# Side-chain chemistry of a minibinder against a Ceratocystis protein

How does a small protein hold on to a surface where greasy side chains lie among serines, acids and exposed backbone? Covering hydrocarbon releases water, but burying a polar group costs energy unless it finds a partner. That was the problem posed by this site on the extracellular serine-rich protein of Ceratocystis, whose sequence here may represent a single domain.

The target: MRFTIAALLAATAAMAIPTTTPEDSPSKVAKRGTIHTVWVGDTISPDNLQADVGDQVEFHFLPGVHSVVQSSYLDPCRSNGGFGSTSLSTPSDQNQNDMAFLISIKSKKRIWYYNGANDACQRGVVGAINSPENSKRSLEGFRRAAQTESRTVNSFEVKGGVLVQI

The starting design, an 89-residue minibinder: MTFRVRRDGDFVQVSARRPDGRLVAFANLFREDGDRLAMAFYVTSEPVLAEFLEALEPVFDELGLSPEQRERVRATAERQSQERREFLQ

This is the structural model for those sequences.
Amino acid sequence: MRFTIAALLAATAAMAIPTTTPEDSPSKVAKRGTIHTVWVGDTISPDNLQADVGDQVEFHFLPGVHSVVQSSYLDPCRSNGGFGSTSLSTPSDQNQNDMAFLISIKSKKRIWYYNGANDACQRGVVGAINSPENSKRSLEGFRRAAQTESRTVNSFEVKGGVLVQI
Amino acid sequence: MTFRVRRDGDFVQVSARRPDGRLVAFANLFREDGDRLAMAFYVTSEPVLAEFLEALEPVFDELGLSPEQRERVRATAERQSQERREFLQ
């Protein structure tokens, strides 16, 4: 078996007609959600976002080794058995990984998560989805708790979401 | 399909592309905590999965995977491929 670097042609069959559905009738409202982009690296940006049922979150990975792992509020840096991307390594000569990790928003419940690679979680590299702004369980509270944790549990398999090509 | 292998420390990444450049399979394999193997797969179809897994056998040899570890890798790839198809329907 040989692994070869293929010399790829820039074969663009670019059709100039994008698919549009210019449907402005209120009676045919599609349940299309928004795809929210989150950049995951030595920080998470945005680290707090609001998403509706039917939306998706697409995690893009900056250079270095990073992951996203779902947590509970009270136990940061530890998986709650929800979604996990595994660690992805992005070469320093790329702006982002070729793969992103995609989750679907199935409820308005709060979601807490962290970068599970190395000690990123202890450095406060965490995020939230659908956390109310005036909640006692705030993102900043979650971050402070994460910074006191001595261990991080990483993701070992893709769960609760899927890899997609960017 | 053409295959590219990239090695970065403990990470082995394998990609498979069609002649038009479209990515049809990807694997990210690495060891964490000694003998625990972390695995992420992206595969667009069952025929691609079968061909991709065969193409991974030399990589499994290089990583020194036991028969049990190889069976776990194949099962994980199949499960993630099925979950992806269900996710995207």
């Amino acid at each position: 078996m040989r692994f070869t670097i293929a010399a790829l042609l820039a074969a663009t069959a670019a059709m100039a007609i994008p698919t549009t559905t210019p449907e402005d009738s209120p009676s045919k409202v599609a349940k299309r959600g928004t795809i929210h982009t989150v950049w995951v690296g030595d920080t998470i940006s945005p680290d707090n976002l609001q998403a509706d049922v039917g939306d998706q979150v697409e995690f893009h990975f900056l250079p270095g080794v990073h992951s996203v792992v779902q947590s509970s509020y009270l136990d940061p840096c530890r998986s709650n058995g929800g979604f996990g991307s595994t660690s992805l390594s992005t070469p320093s000569d790329q702006n982002q990984n070729d793969m992103a990790f995609l989750i679907s928003i199935k409820s308005k419940k709060r979601i807490w998560y962290y970068n599970g690679a190395n000690d990123a979680c202890q450095r406060g590299v965490v995020g939230a989805i659908n956390s109310p702004e005036n909640s006692k369980r705030s993102l900043e509270g979650f971050r402070r708790a994460a910074q006191t944790e001595s261990r991080t549990v990483n993701s070992f398999e893709v769960k609760g979401g899927v890899l997609v090509q960017i | 399909m053409t295959f590219r292998v990239r090695r970065d420390g403990d990470f082995v990444q394998v990609s498979a592309r069609r002649p038009d450049g479209r990515l049809v399979a990807f694997a990210n394999l690495f060891r964490e905590d000694g003998d625990r193997l972390a695995m992420a797969f992206y595969v667009t179809s069952e025929p691609v999965l079968a061909e991709f897994l065969e193409a991974l056998e030399p990589v499994f040899d290089e990583l020194g995977l036991s028969p049990e570890q190889r069976e776990r890798v194949r099962a994980t790839a199949e499960r993630q491929s099925q979950e992806r198809r269900e996710f995207l329907q």

Every structure and every change in binding described here was calculated, and none was measured. A script chose the mutations, building each variant on the running best.

## 1. Binder position 42

We begin with leucine in place of Tyr42, which lay on the binder's fourth strand against the target's Met99, Leu163, Val164 and Gln165. The mutation was computed to be favorable, and the variant became the running best.

Leucine kept those neighbors, although binder Phe11 lost touch with target Ser87. A compact aliphatic group may have suited this mostly greasy patch better than a ring bearing a hydroxyl.

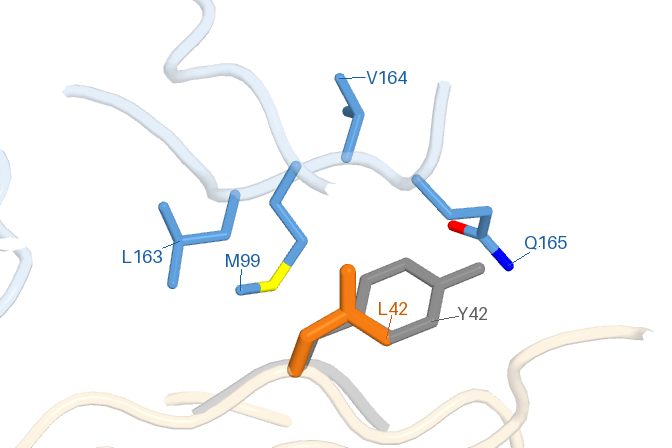
Leucine (new, orange) in place of Tyr42 (old, gray), beside target Met99, Leu163, Val164 and Gln165 (blue). Here and below, any dashes link polar atoms that lie close in one sampled model; only those that persist from model to model count as bonds in the text.

## 2. Binder positions 40 and 84

Next came aspartate in place of Ala40 and histidine in place of Arg84. The alanine rested on target Thr86, while the arginine, on the second helix, lay against target Val162 and hydrogen-bonded to Gln165 and the Leu163 backbone. Together they were computed to be strongly unfavorable.

No reliable binding arrangement emerged. Burying an acid or losing arginine's reach could each have been responsible.

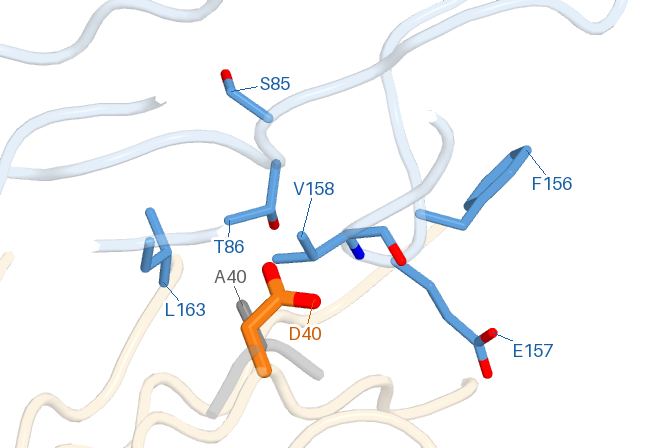
Aspartate in place of Ala40, overlaid on the earlier pose near target Thr86, Glu157 and Val158.

## 3. Binder position 84

This variant carried only lysine in place of Arg84, the partner of target Val162, Leu163 and Gln165. It was computed to be unfavorable and was set aside.

Lysine still touched Val162, and binder Phe11 regained target Ser87, but the arginine's hydrogen bonds vanished. Positive charge was apparently not enough without the broad guanidinium group.

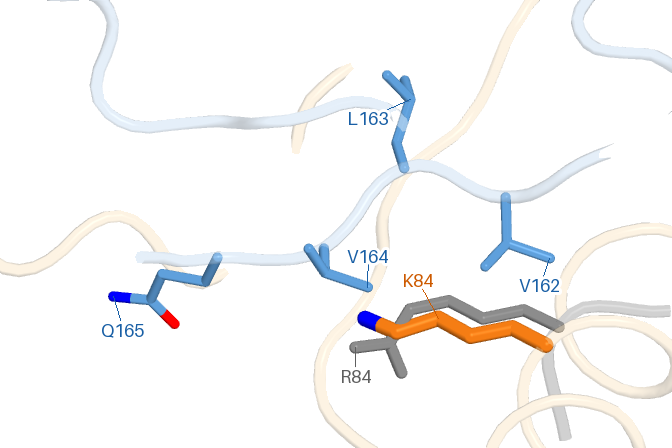
Lysine in place of Arg84, near target Val162, Leu163 and Gln165.

## 4. Binder positions 11 and 13

The second strand received histidine in place of Phe11 and tyrosine in place of Gln13. Phenylalanine had touched target Val65 and Ser89, and glutamine had hydrogen-bonded to the Ser89 backbone. The pair was computed to be favorable, and both joined the running best.

His11 now met target Phe156, and Tyr13 lay against Ser89. Binder Phe26 gained target Leu163, while binder Leu42 let go of Gln165. Rearranged ring packing may have helped, but neither mutation could be credited alone.

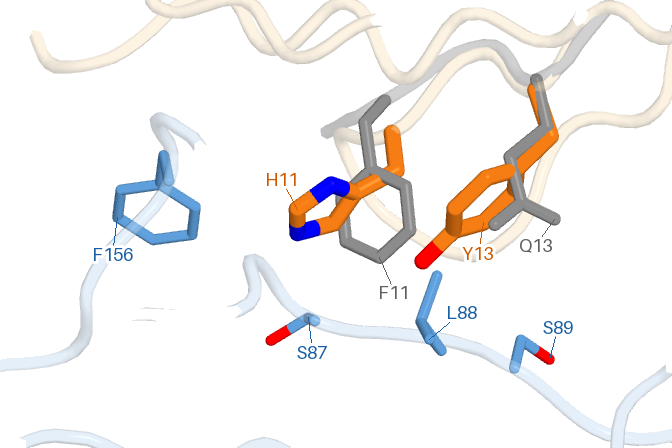
Histidine in place of Phe11 and tyrosine in place of Gln13, with the old binder overlaid on the new pose, near target Ser89 and Phe156.

## 5. Binder position 87

Near the end of the second helix, Phe87 covered the target's Leu102, Ile103, Gly161 and Val162. Asparagine in place of Phe87 was computed to be highly unfavorable.

The binder could no longer be placed with confidence. A small polar amide was probably a poor cover for so much hydrocarbon.

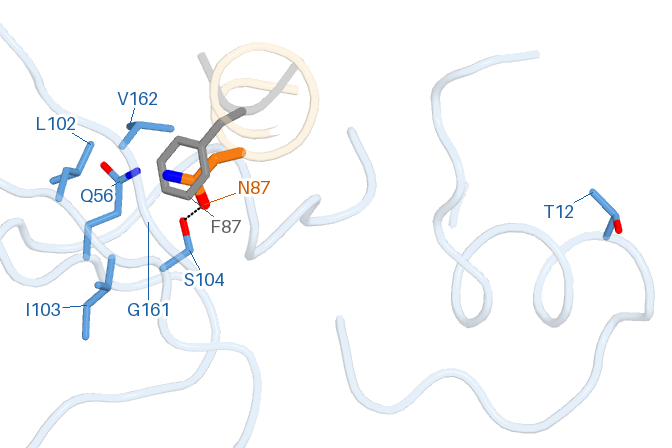
Asparagine in place of Phe87, near target Leu102, Ile103, Gly161 and Val162.

## 6. Binder positions 42 and 83

Here we had tyrosine in place of Leu42, which contacted target Met99, Leu163 and Val164, and aspartate in place of Glu83, which only grazed target Val162. The combination was computed to be very unfavorable.

Tyrosine reached Gln165 but missed Val164, and aspartate still grazed Val162. Binder Gln80 gained target Val158, but binder Phe26 lost Leu163 and binder Asn28 lost its hydrogen bond to Thr86. This fitted the earlier preference for leucine, although the aspartate may have contributed.

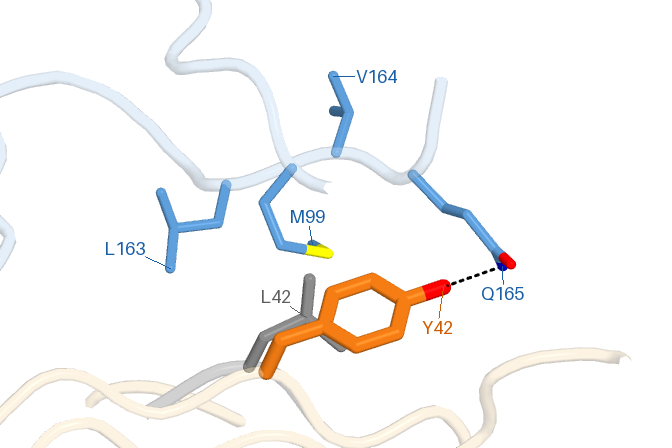
Tyrosine in place of Leu42, near target Met99, Leu163, Val164 and Gln165.

## 7. Binder positions 72 and 87

Histidine in place of Arg72, which had no lasting target contact, came with tyrosine in place of Phe87, the ring on the target's Leu102–Val162 patch. This variant was computed to be unfavorable and was dropped.

His72 also stayed clear of the target. Tyr87 hydrogen-bonded to the side chain and backbone of target Ser104 but lost Leu102. Those bonds may not have repaid the lost packing and the cost of stripping water from a hydroxyl, though His72 could also have mattered.

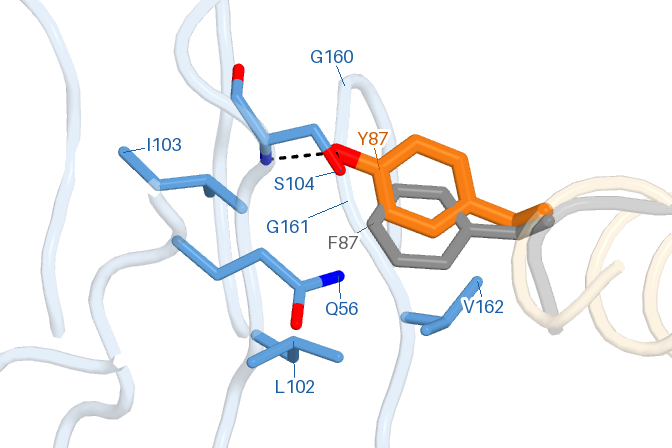
Tyrosine in place of Phe87, near target Leu102, Ile103, Ser104 and Val162.

## 8. Binder positions 13 and 87

Now take phenylalanine in place of Tyr13, which lay on target Ser89, with isoleucine in place of Phe87, which covered target Leu102 and its neighbors. These mutations were computed to be strongly unfavorable.

The predicted pose was too uncertain to read. Branched isoleucine may have fitted the ring's space poorly, but its effect could not be separated from the loss of the tyrosine hydroxyl.

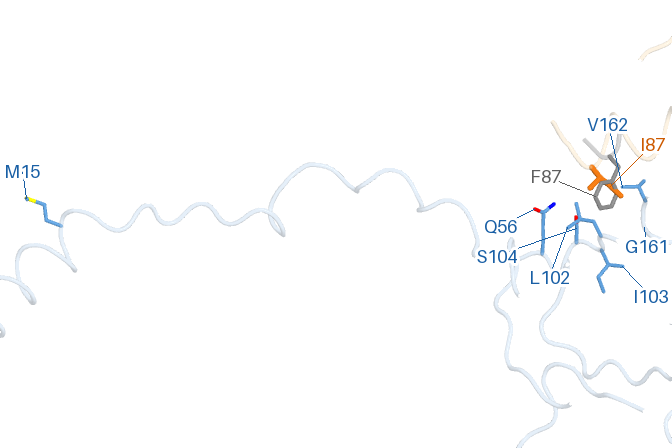
Isoleucine in place of Phe87, near target Leu102, Ile103, Gly161 and Val162.

## 9. Binder positions 83 and 87

The second helix took glutamine in place of Glu83 and methionine in place of Phe87. The acid brushed target Val162, and the ring spanned target Leu102, Ile103, Gly161 and Val162. The result was computed to be unfavorable by a wide margin.

Methionine kept the ring's partners and added Ser104, while glutamine skimmed Val158 and Val162. But the binder shifted: its Leu42 regained target Gln165, while its Arg6, Leu23 and Phe26 lost target Ser89, Met99 and Leu88, respectively. Perhaps a flexible chain positioned it less well than a rigid ring, though glutamine's share was unknown.

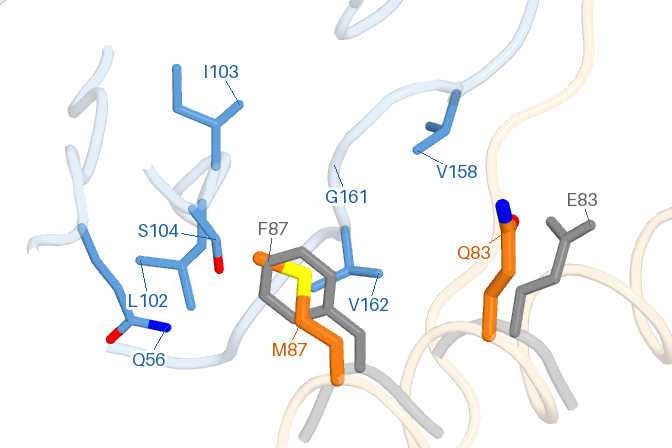
Methionine in place of Phe87 and glutamine in place of Glu83, near target Leu102, Ile103, Val158 and Val162.

## 10. Binder position 84

Arg84 lay on target Val162 and donated a hydrogen bond to the Leu163 backbone. Glutamate in place of Arg84 was computed to be severely unfavorable.

No trustworthy pose remained. A carboxylate cannot donate to a backbone carbonyl, so losing that bond while reversing the charge was a plausible cause.

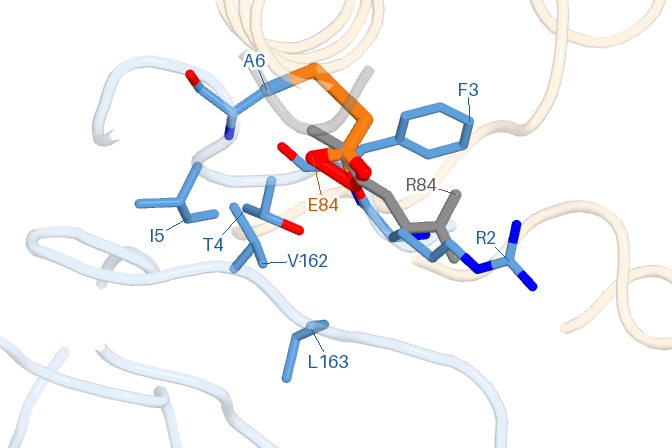
Glutamate in place of Arg84, near target Val162 and Leu163.

## 11. Binder position 30

On the third strand, we had tryptophan in place of Phe30, which touched target Phe156. The change was computed to be unfavorable, so phenylalanine stayed.

Tryptophan touched the same ring and found no new partner. The contacts did not explain the loss.

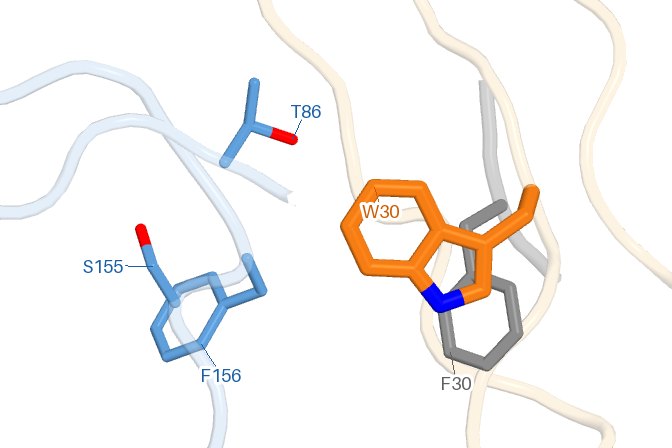
Tryptophan in place of Phe30, near target Thr86, Ser155 and Phe156.

## 12. Binder position 87

What about leucine in place of Phe87, against target Leu102, Ile103, Gly161 and Val162? On its own, this mutation was computed to be strongly unfavorable.

Leucine held only Val162. The pose shifted, breaking the hydrogen bonds from binder Arg6 to target Ser89 and from the binder's Leu23 backbone to target Gln165. Being hydrophobic seemed insufficient without the ring's size and shape.

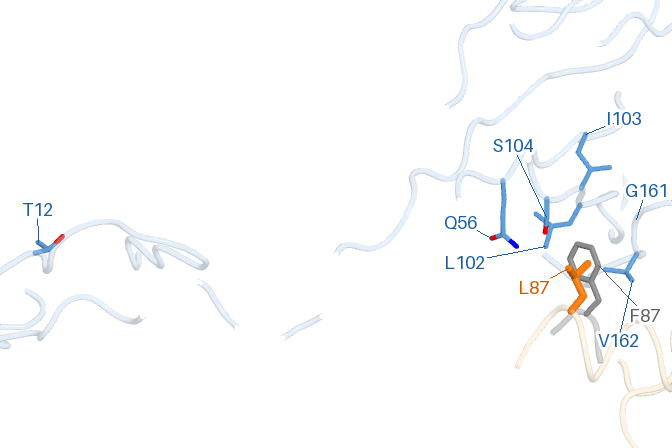
Leucine in place of Phe87, near target Leu102, Ile103, Gly161 and Val162.

## 13. Binder positions 36 and 37

The fourth strand received isoleucine in place of Arg36 and lysine in place of Leu37, neither of which had a persistent target contact. The pair was computed to be favorable and was carried into the running best.

Ile36 made no steady contact, and Lys37 only brushed target Glu157. As the binder shifted, its Ala40 gained target Val158, while its Arg6, Asp8 and Tyr13 lost contacts with target Ser89. Isoleucine's liking for strands or lysine's attraction to the acid might have helped, but the contacts gave no clear explanation.

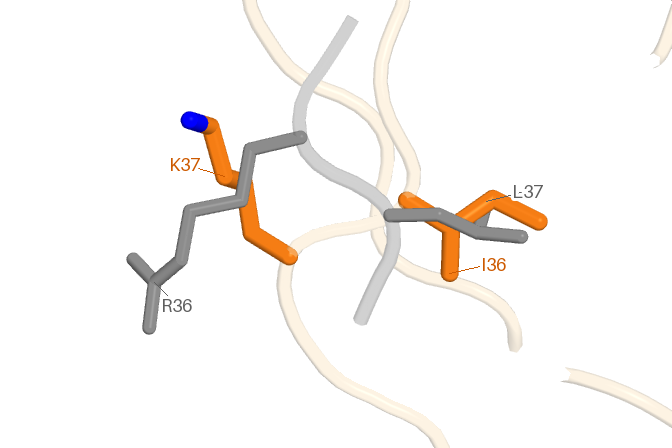
Isoleucine in place of Arg36 and lysine in place of Leu37, with the old binder overlaid on the new pose and no target residue close enough to draw.

## 14. Binder positions 6 and 80

Asparagine in place of Arg6 was combined with tryptophan in place of Gln80. The arginine hydrogen-bonded to target Ser89, and the glutamine just reached target Val158. This variant was computed to be highly unfavorable.

The binder adopted a different pose, with Asn6 on target Pro91 and Trp80 on target Ile5, Val158 and Leu163. The bulky indole or the missing hydrogen bond may have displaced it.

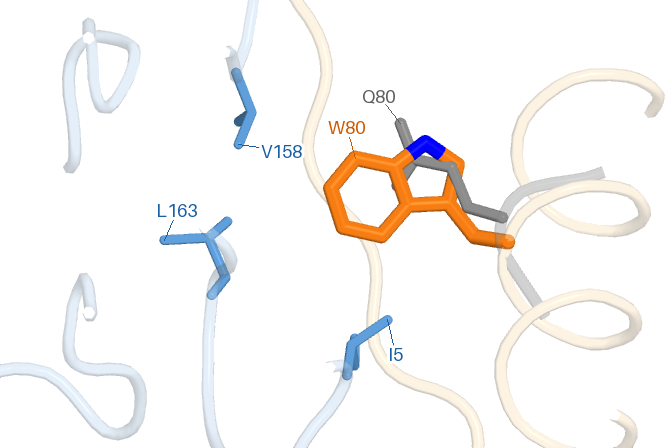
Tryptophan in place of Gln80, with the old binder overlaid on the new pose, near target Ile5, Val158 and Leu163.

## 15. Binder positions 11 and 42

Then came tyrosine in place of His11, the neighbor of target Phe156, and arginine in place of Leu42, which rested on target Met99, Leu163 and Val164. Their joint effect was computed to be very unfavorable.

In a shifted pose, Tyr11 hydrogen-bonded to target Ser87, and binder Arg6 and Asp8 gained bonds to target Ser89. Arg42 formed a salt bridge with target Asp24 but left Met99 and Val164. The polar gains apparently did not make up for the lost packing.

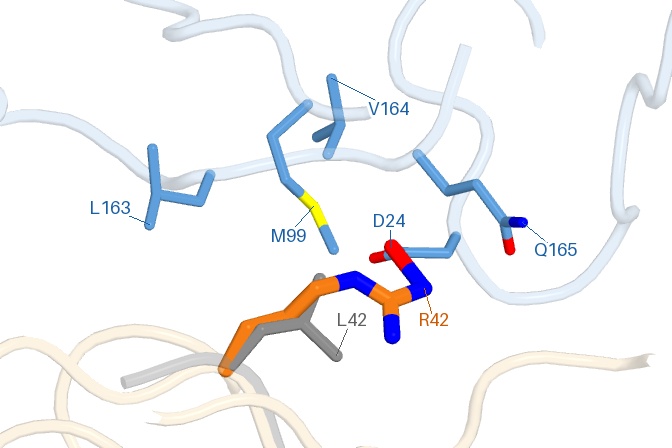
Arginine in place of Leu42, with the old binder overlaid on the new pose, near target Asp24, Met99, Leu163 and Val164.

## 16. Binder position 42

Arginine in place of Leu42 was also tried alone, on the same target patch of Met99, Leu163 and Val164. It was computed to be strongly unfavorable.

Arginine kept only Leu163, hydrogen-bonding to its backbone. The pose shifted, and binder Ala40 lost target Val158, though binder Asp8 and Tyr13 regained target Ser89 and binder Arg79 paired with target Glu157. A charged group on this greasy patch seemed sufficient to cause a large loss.

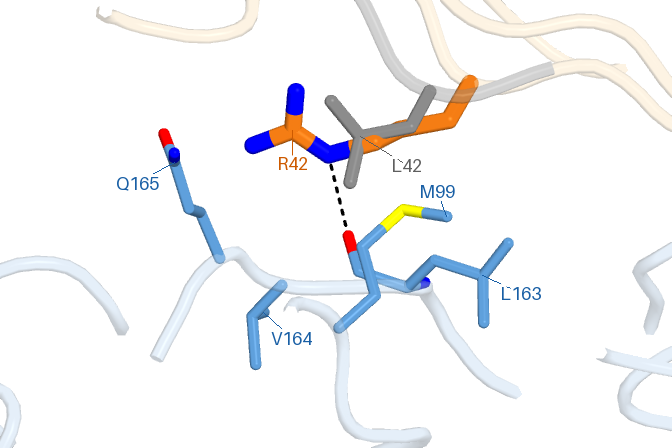
Arginine in place of Leu42, near target Met99, Leu163, Val164 and Gln165.

## What this target wanted

The best design was variant 13, which differed from the start by His11, Tyr13, Ile36, Lys37 and Leu42. It was computed to be far more favorable than the starting design, with a confidently predicted interface.

Its sequence: MTFRVRRDGDHVYVSARRPDGRLVAFANLFREDGDIKAMAFLVTSEPVLAEFLEALEPVFDELGLSPEQRERVRATAERQSQERREFLQ

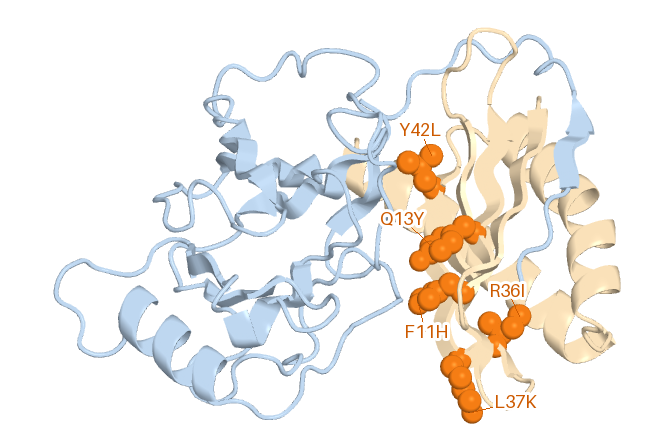
The final complex, with the target in pale blue, the binder in pale orange and the side chains that differ from the start as orange spheres.

The predictions favored three binder side chains most clearly: a phenyl ring at 87 over target Leu102, Ile103, Gly161 and Val162; a compact hydrophobic leucine at 42 on target Met99, Leu163 and Val164; and arginine at 84, lying on target Val162 and bonding to the Leu163 backbone.

Around them, binder His11 and Phe30 met target Phe156, and binder Ala40 sat against target Thr86 and Val158. Binder Phe26 on target Met99, and the salt bridge from binder Arg17 to target Asp98, were present but untested. His11 with Tyr13, and Ile36 with Lys37, were favored only as pairs.

The predictions argued against smaller or polar residues at binder position 87, tyrosine or arginine at 42, lysine or glutamate at 84, and tryptophan at 30. Aspartate at 40 and tryptophan at 80 were suspect, but never tried alone. Above all, they favored keeping the target's hydrophobic patches snugly covered over trading that packing for extra hydrogen bonds or salt bridges.